# A nanobody against the helical face of noranthrone monooxygenase

A tyrosine set between two arginines along one helix is the landmark of this site on noranthrone monooxygenase from Clonostachys, and the binder facing it is a 116-residue nanobody. All structures and binding effects here are predictions, with no measurements behind them.

Target sequence: MGDISANIGTKAAAVIAGSFLSGAMMSISINAVPVMMDTITDSPQLLNQWARTFYYGIRTFPAISVTTALLYGYIALNRSVVKRPWGIYVAAGVTTLTMVPFTWIFMDPTNQRLFILGADVASAQVVELSEVQSLIQKWSWLHITRSLFPLLGAAIGMFATVNHH

Starting nanobody: EVQLVESGGGLVQAGGSLRLFCAASGFTFDDLMLAWLRQAPGKRREWVALITVGGSLLYADSVKDRFTISRDNAKNTVSLQMNSLKPEDTAIYFCARFDPSFDFLWGQGTQVTVSS

This is the structural model for those sequences.
Amino acid sequence: MGDISANIGTKAAAVIAGSFLSGAMMSISINAVPVMMDTITDSPQLLNQWARTFYYGIRTFPAISVTTALLYGYIALNRSVVKRPWGIYVAAGVTTLTMVPFTWIFMDPTNQRLFILGADVASAQVVELSEVQSLIQKWSWLHITRSLFPLLGAAIGMFATVNHH
Amino acid sequence: EVQLVESGGGLVQAGGSLRLFCAASGFTFDDLMLAWLRQAPGKRREWVALITVGGSLLYADSVKDRFTISRDNAKNTVSLQMNSLKPEDTAIYFCARFDPSFDFLWGQGTQVTVSS
């Protein structure tokens, strides 16, 4: 059982989880994408590398984001029960979860194009390397942008924690 | 041995429906990309439906809103529900699985013939 009010450990866990999520996501755009773009000159192989990156990402990042949001929700409920300011922790959670509609609106069209190119390879169609590179570069910029939402959420949560909310 | 076996093809009247099945042996479907492709007489093979790595369903424009791809992990099968069939849909239909090297595993195909 936790305290009637959320303790400092739970607040720290939420901030750490959001910051870790942001860093893990950013590393894909900063390191993994440049590596694959610099070393792979075969369109099917480049598409495969991107698809594998996507595959491992969907198995880890949503779990961390849900955990982070649940931690902020728990903190907010505890603050609400004791009639203390709780809205800033809701703001941290909502900010973290903003990556979801960002994905639907801005990234899903690019994801779909990349998967269609994979299906074009399956149909023995020639897929231009420059087209794959352009889409992965666009994806990479959108992905690093998406990674900022959990970081901003963590900044909000840290501000609230340091100011004893 | 690793193989895919398509079934459910046949002759059907225009406007009718047909459901194709693809059974995997020697492996299980996992989170890799799965597709249905078709090859009409004298034409190149074209994809018609796919399940992406993320689980999203995508369709070629020519079959959108008429075909539905689905996966049954319990039976280790993938299926293609084809509704409102047109003579233009006449083709050999293939089930395909992508592997890490973007090599494709696919079967012998199943003939679908749509009569006027």
């Amino acid at each position: 059982m936790g305290d009637i009010s959320a303790n400092i450990g739970t607040k720290a866990a939420a901030v750490i989880a959001g910051s870790f999520l942001s860093g893990a996501m950013m590393s894909i755009s900063i390191n993994a994408v440049p590596v694959m773009m610099d070393t792979i000159t075969d369109s099917p192989q480049l598409l495969n590398q991107w698809a594998r990156t996507f595959y491992y990402g969907i198995r880890t990042f949503p779990a961390i984001s849900v955990t982070t949001a649940l931690l902020y929700g728990y903190i907010a409920l505890n603050r609400s029960v004791v009639k203390r300011p709780w809205g800033i922790y809701v703001a941290a959670g909502v900010t973290t979860l903003t990556m979801v509609p960002f994905t639907w609106i801005f990234m899903d069209p690019t994801n779909q194009r990349l998967f269609i190119l994979g299906a074009d390879v399956a149909s023995a169609q020639v897929v231009e390397l420059s087209e794959v590179q352009s889409l992965i570069q666009k994806w990479s910029w959108l992905h690093i942008t998406r990674s900022l939402f959990p970081l901003l959420g963590a900044a909000i949560g840290m501000f609230a924690t340091v100011n004893h909310h | 041995e690793v193989q895919l076996v398509e079934s459910g093809g046949g002759l059907v009247q225009a406007g009718g429906s047909l459901r194709l099945f693809c059974a995997a042996s020697g492996f299980t479907f996992d989170d890799l990309m799965l597709a249905w492709l078709r090859q009409a007489p004298g034409k190149r093979r074209e994809w018609v439906a796919l399940i992406t790595v993320g689980g999203s369903l995508l369709y070629a424009d020519s079959v959108k809103d008429r075909f539905t791809i689905s996966r049954d992990n319990a039976k280790n099968t993938v299926s293609l529900q084809m509704n409102s069939l047109k003579p233009e849909d006449t083709a050999i239909y293939f089930c395909a699985r992508f592997d890490p090297s973007f090599d494709f595993l696919w079967g012998q195909g199943t003939q679908v013939t749509v009569s006027s």

Numbering is sequential along each chain and follows no antibody scheme. At the start, the nanobody's CDR1 and CDR3 meet the helix carrying target N48, R52, Y55 and R59. CDR2 and the framework cover a second helix, around target F115, I116 and A119. Each candidate is built on the reference, meaning the best design so far, and compared with it.

## CDR1 and CDR3 along the arginine helix

If L32I is introduced in CDR1, the predicted verdict for binding is no change. The leucine only grazes target R52, and isoleucine makes no steady contact. In CDR3, F102 picks up target A51 while P100 loses its backbone hydrogen bond to target N48. With so little contact at position 32, there is probably little to lose. The reference keeps L32.

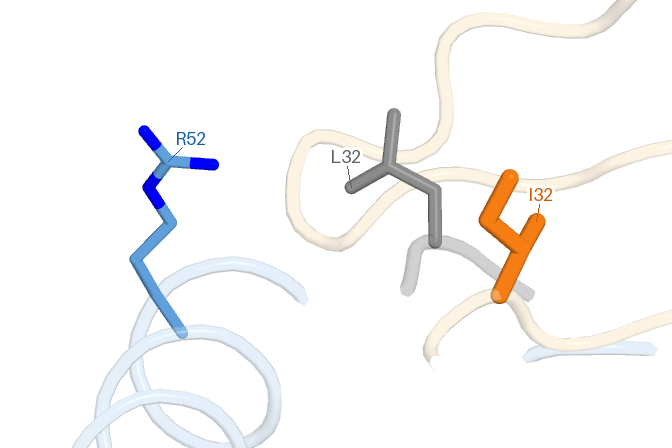
L32I beside target R52, with the old side chain in gray, the new one in orange and target residues in blue. Only one of the repeated predictions is pictured each time, with dashes for its possible hydrogen bonds; a bond that most other predictions lack is treated as absent in the text.

Against the target, the CDR3 variant S101D/F102G is predicted to perform better than the reference. Serine and aspartate both just brush target N48, while glycine gives up the phenylalanine's packing on target P44 and N48, so the contacts don't explain the gain. Extra loop freedom or a negative charge near an arginine-bearing helix might help, but the two changes can't be separated. Both carry forward.

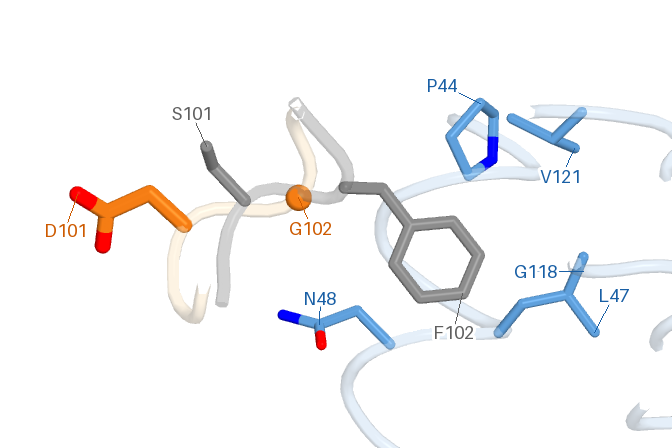
S101D/F102G with target P44, L47, N48, G118 and V121.

## Around the second helix and the tyrosine

The complex with the L58G/F104L binder is predicted to be far looser than with the reference. In CDR2, glycine all but loses the leucine's packing on target Q112, while the new CDR3 leucine still rests on target A122. The nanobody shifts: CDR2 finds new contacts with target D108, Q112 and I116, and CDR1 loses packing on target R52, Y55 and G118. L58 may help seat the binder, though either change could be responsible.

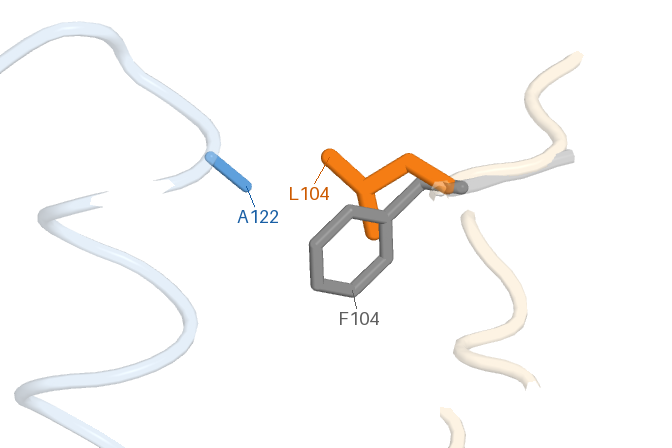
F104L near target A122, with the old binder laid onto the new pose.

V53P, in CDR2, makes for an essentially unchanged binder in the prediction. Valine sits against three target aromatics, F54, Y55 and F115, and proline keeps F54 and F115. CDR1 also loses packing on target R52 and G118. A compact nonpolar side chain seems sufficient for this patch, but V53 stays.

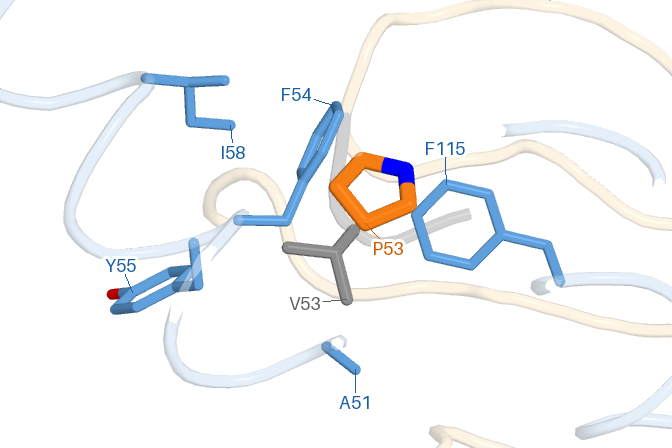
V53P among target A51, F54, Y55, I58 and F115.

If M33L/L58G is introduced, the computed verdict is a large impairment. In the reference, M33 of CDR1 lies on target G118 and L58 on target Q112. The candidate has no reliable docked arrangement, so there are no new contacts to read. L58G has now appeared in two large losses, which makes it a suspect without isolating it.

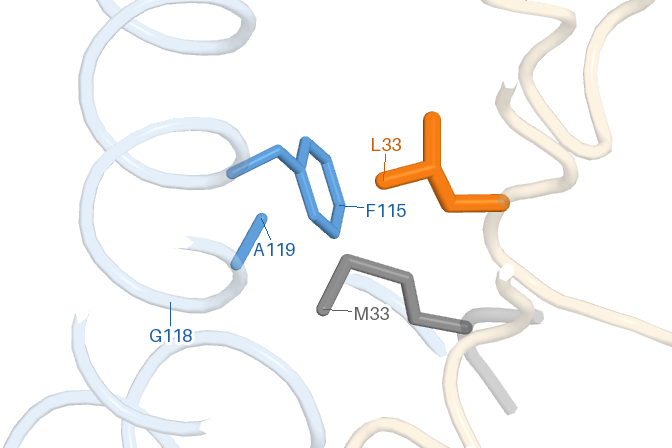
M33L with target F115, G118 and A119.

The D31Q/F104P variant is predicted to perform far worse than the reference. D31 in CDR1 packs on target Y55, hydrogen-bonds to it and forms a salt bridge with target R59. Glutamine still touches both and hydrogen-bonds to R59, but it cannot pair charges. Meanwhile, proline loses the phenylalanine's hold on target A122, as does framework L37. Both ends of the interface plausibly suffer, and a new salt bridge from D101 to target R52 doesn't compensate.

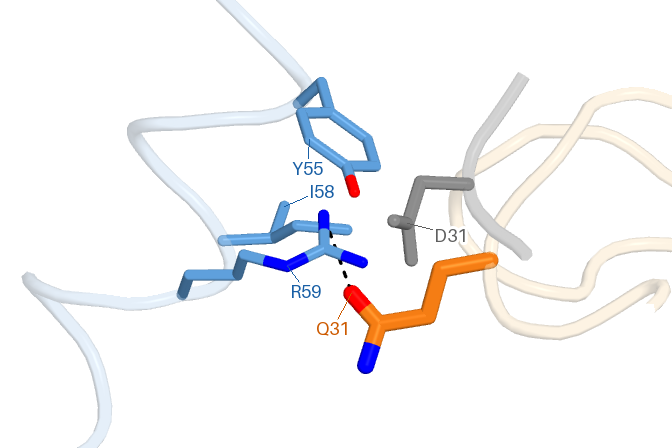
D31Q with target Y55, I58 and R59.

With L50Y in CDR2, the complex is expected to be far looser than with the reference. Leucine packs on target A119, and the tyrosine variant can't be placed on the target with confidence. Since alanine is so short, the binder probably sits close to the helix here, leaving too little room for a long, rigid ring.

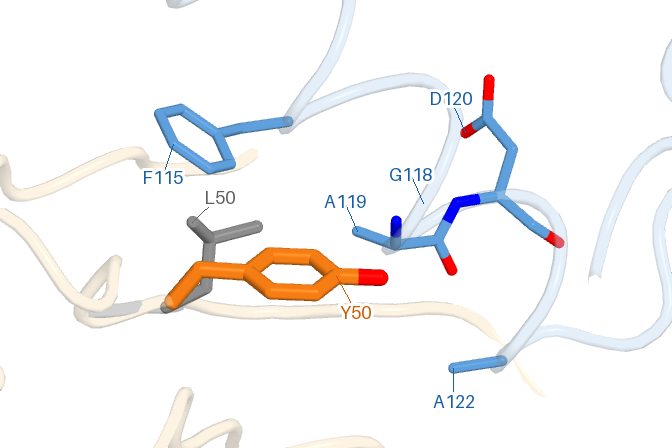
L50Y, laid onto the earlier design's pose, with target F115, G118, A119, D120 and A122.

## The loops facing target N48

M33R/F98Q makes for a far worse binder in the prediction. The reference rests M33 on target G118 and F98, in CDR3, on target N48, whereas this candidate yields no trustworthy pose. An arginine against glycine's bare patch of helix could be left without a charge partner, but the glutamine may contribute too.

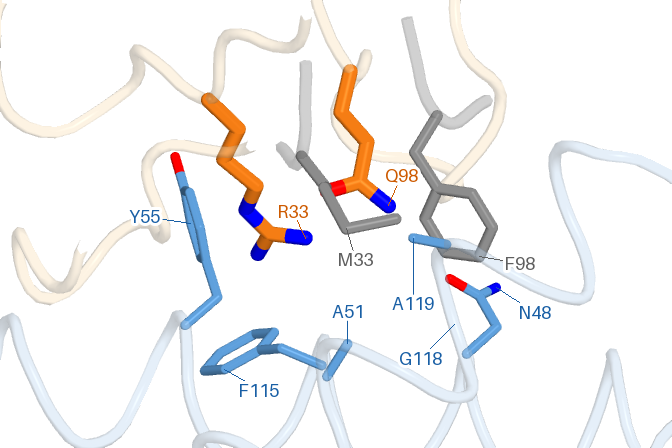
M33R/F98Q with target N48, A51, Y55, F115, G118 and A119.

If F98K is introduced, the predicted verdict is improvement. Lysine packs on target N48 just as phenylalanine does, while M33 loses target G118 and L37 loses target S123. These contacts offer no clear reason for the gain, although a flexible chain with a polar tip may suit an asparagine neighbor better than a ring. K98 joins the reference.

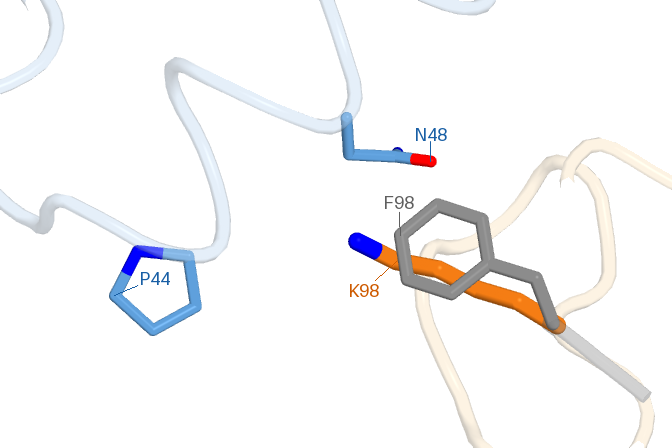
F98K beside target P44 and N48.

Against the target, V53L/G102H is computed to perform worse than the reference. Leucine keeps the valine's three aromatic partners and adds target A51, and both M33 and L50 reach target F115. Histidine, however, finds no steady partner where glycine brushed target N48, and K98 comes off that asparagine. The extra packing doesn't bring a net gain, though the cost can't be assigned to either change.

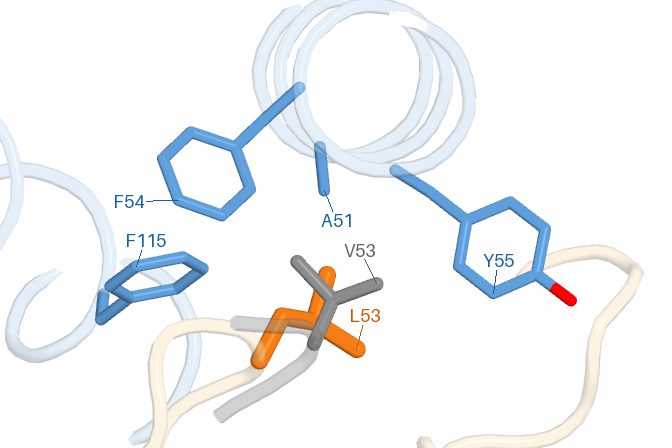
V53L among target A51, F54, Y55 and F115.

The complex bearing L32F/G102L is likely looser than with the reference, according to the prediction. L32 by now packs on target A51, a contact phenylalanine loses. Leucine at 102 packs on target P44 and N48, much as the original phenylalanine did. D31 gains a salt bridge to target R59 and L58 gains target I116, but K98 again leaves N48. A side chain at 102 may displace the lysine, although neither candidate tests that alone.

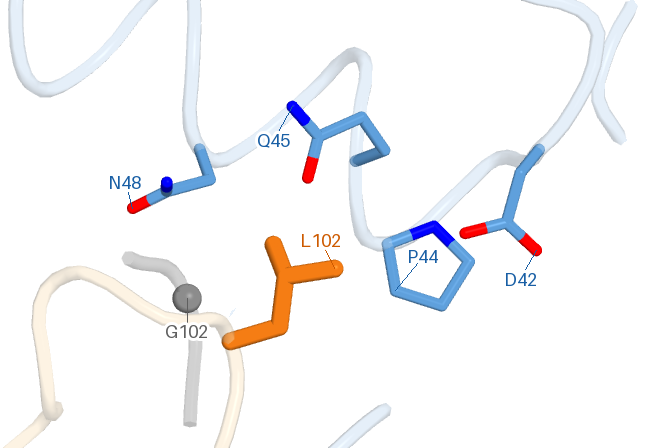
G102L with target D42, P44, Q45 and N48.

## CDR3 and CDR2 near the aromatic patch

P100L, in CDR3, makes for a far better binder in the prediction. Proline offers a backbone hydrogen bond to target N48. Leucine makes its backbone bond to target R52 instead and packs on both R52 and Y55, where an arginine's hydrocarbon stem and a tyrosine ring can provide a nonpolar surface.

The neighbors gain as well: L32 packs on target N48, K98 hydrogen-bonds to it, and D101 forms a salt bridge with target R52. Removing proline's ring may let the loop settle while leucine supplies the packing. This candidate becomes the reference.

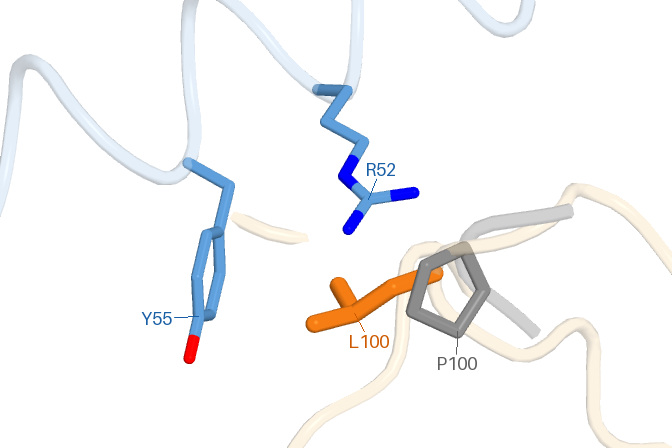
P100L with target R52 and Y55.

If L100D is introduced, the predicted verdict is a large impairment. Aspartate forms a salt bridge with target R52, but it loses the leucine's packing on R52 and Y55, and the backbone bond returns to target N48. In CDR1, D30 loses the hold it has in the reference on target Y55 and R59, while D31 packs on Y55. Nonpolar contact appears to be worth more here than another charge pair.

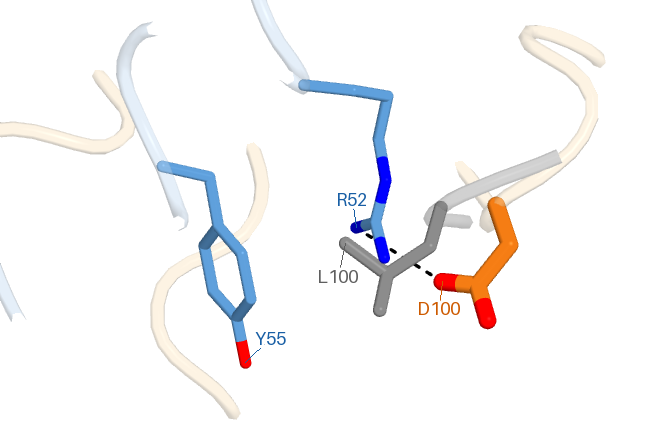
L100D with target R52 and Y55.

The CDR2 variant G54H is predicted to perform far worse than the reference. The glycine lightly touches target F54, I58 and F115. Histidine instead packs on and hydrogen-bonds to target W104, with the nanobody repositioned and D30 detached from target Y55 and R59. The likely reading is that the original arrangement has no room for this ring.

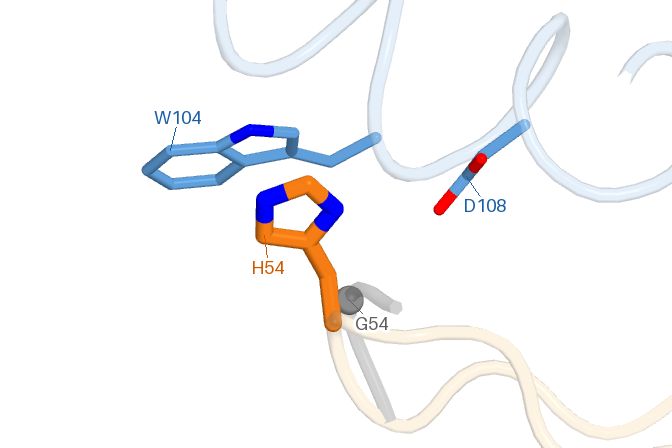
G54H near target W104 and D108, with the old binder laid onto the new pose.

With T52W, also in CDR2, the modelled complex is likely looser than with the reference. Threonine packs on target F115. Tryptophan keeps that contact, hydrogen-bonds to the F115 backbone and reaches target G118, and CDR3 gains backbone bonds to target N48. But L32 comes off target N48 and R52, and framework W47 trades target I116 to L58. The larger ring seems to win local contacts at the expense of the surrounding fit.

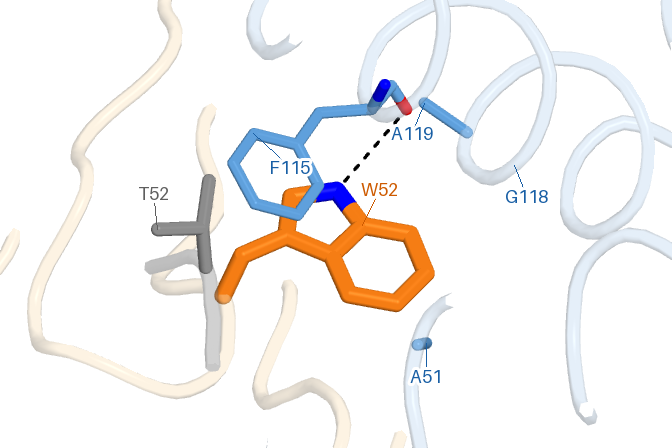
T52W with target A51, F115, G118 and A119.

L100A makes for a worse binder in the prediction. Alanine only skims target N48 and R52, losing the leucine's backbone bond to R52 and its packing on R52 and Y55. L32's packing and K98's hydrogen bond at N48 also go, though W106 gains target A122. Because alanine also lacks proline's ring, this suggests that the leucine side chain itself matters.

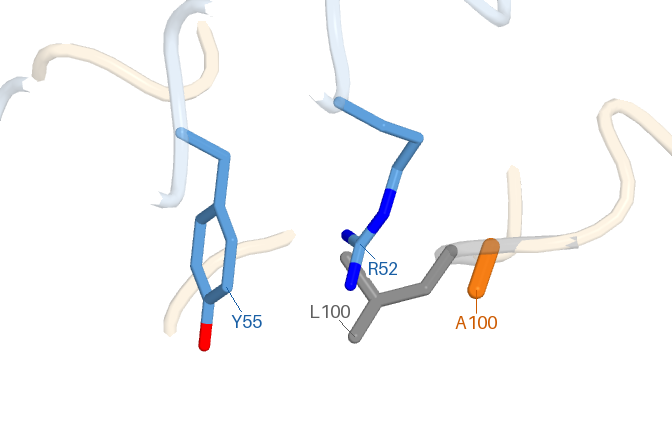
L100A with target R52 and Y55.

If K98Q/L100K is introduced, the computed verdict is impairment. Glutamine loses both the lysine's packing and its hydrogen bond at target N48. The new lysine at 100 keeps the backbone bond to target R52 and still lies on Y55, but no longer packs on R52, perhaps because like charges repel. Scattered gains, including a D101 backbone bond to N48, don't make up the difference, and either change could carry the cost.

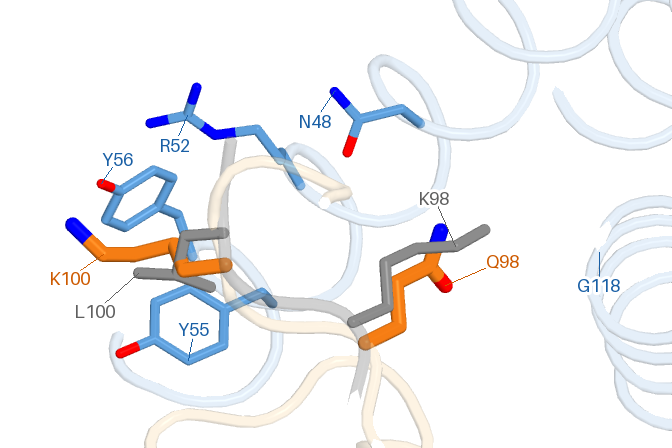
K98Q/L100K with target N48, R52, Y55, Y56 and G118.

## What this target wants from a binder

The best design overall carries F98K/P100L/S101D/F102G, all in CDR3. It is predicted to bind far better than the starting nanobody, with a confidently modelled interface.

Final nanobody: EVQLVESGGGLVQAGGSLRLFCAASGFTFDDLMLAWLRQAPGKRREWVALITVGGSLLYADSVKDRFTISRDNAKNTVSLQMNSLKPEDTAIYFCARKDLDGDFLWGQGTQVTVSS

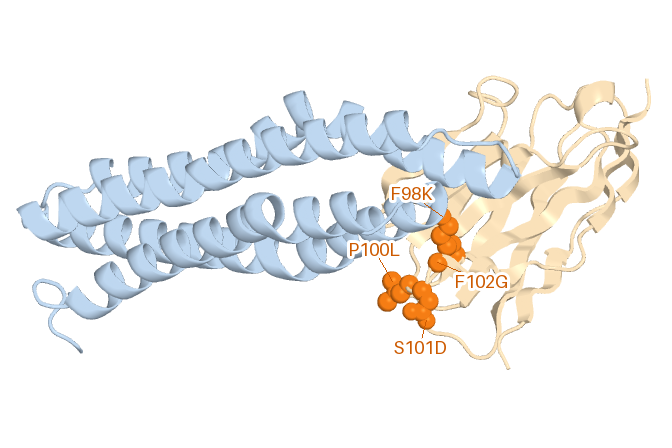
The whole final complex, with the target in pale blue, the binder in pale orange and side chains that differ from the start as orange spheres.

On the arginine helix, the predictions favor a nonpolar side chain with some reach at binder position 100. Leucine covers target R52 and Y55 and outperforms proline, alanine and aspartate. Around it, they favor lysine at 98 against target N48, with L32 packing alongside and acids facing the arginines: D101 at target R52 and D30 at target R59 and Y55. The support for D101 and G102 comes from changing them together, and D30 is never varied.

Toward the second helix, the predictions favor a compact CDR2: leucine at 50 on target A119, threonine at 52 on target F115, valine or proline at 53 on the aromatic patch, and glycine at 54. Framework W47, also never varied, spans target I116, A119, D120 and S123. M33, L58 and F104 look worth keeping, though the evidence comes only from paired changes.

The predictions argue against large rings at binder positions 50, 52 and 54, against shortening L100 or making it acidic, and more tentatively against putting bulk back at 102. A new contact is a poor bargain when it unseats those already holding the two helices.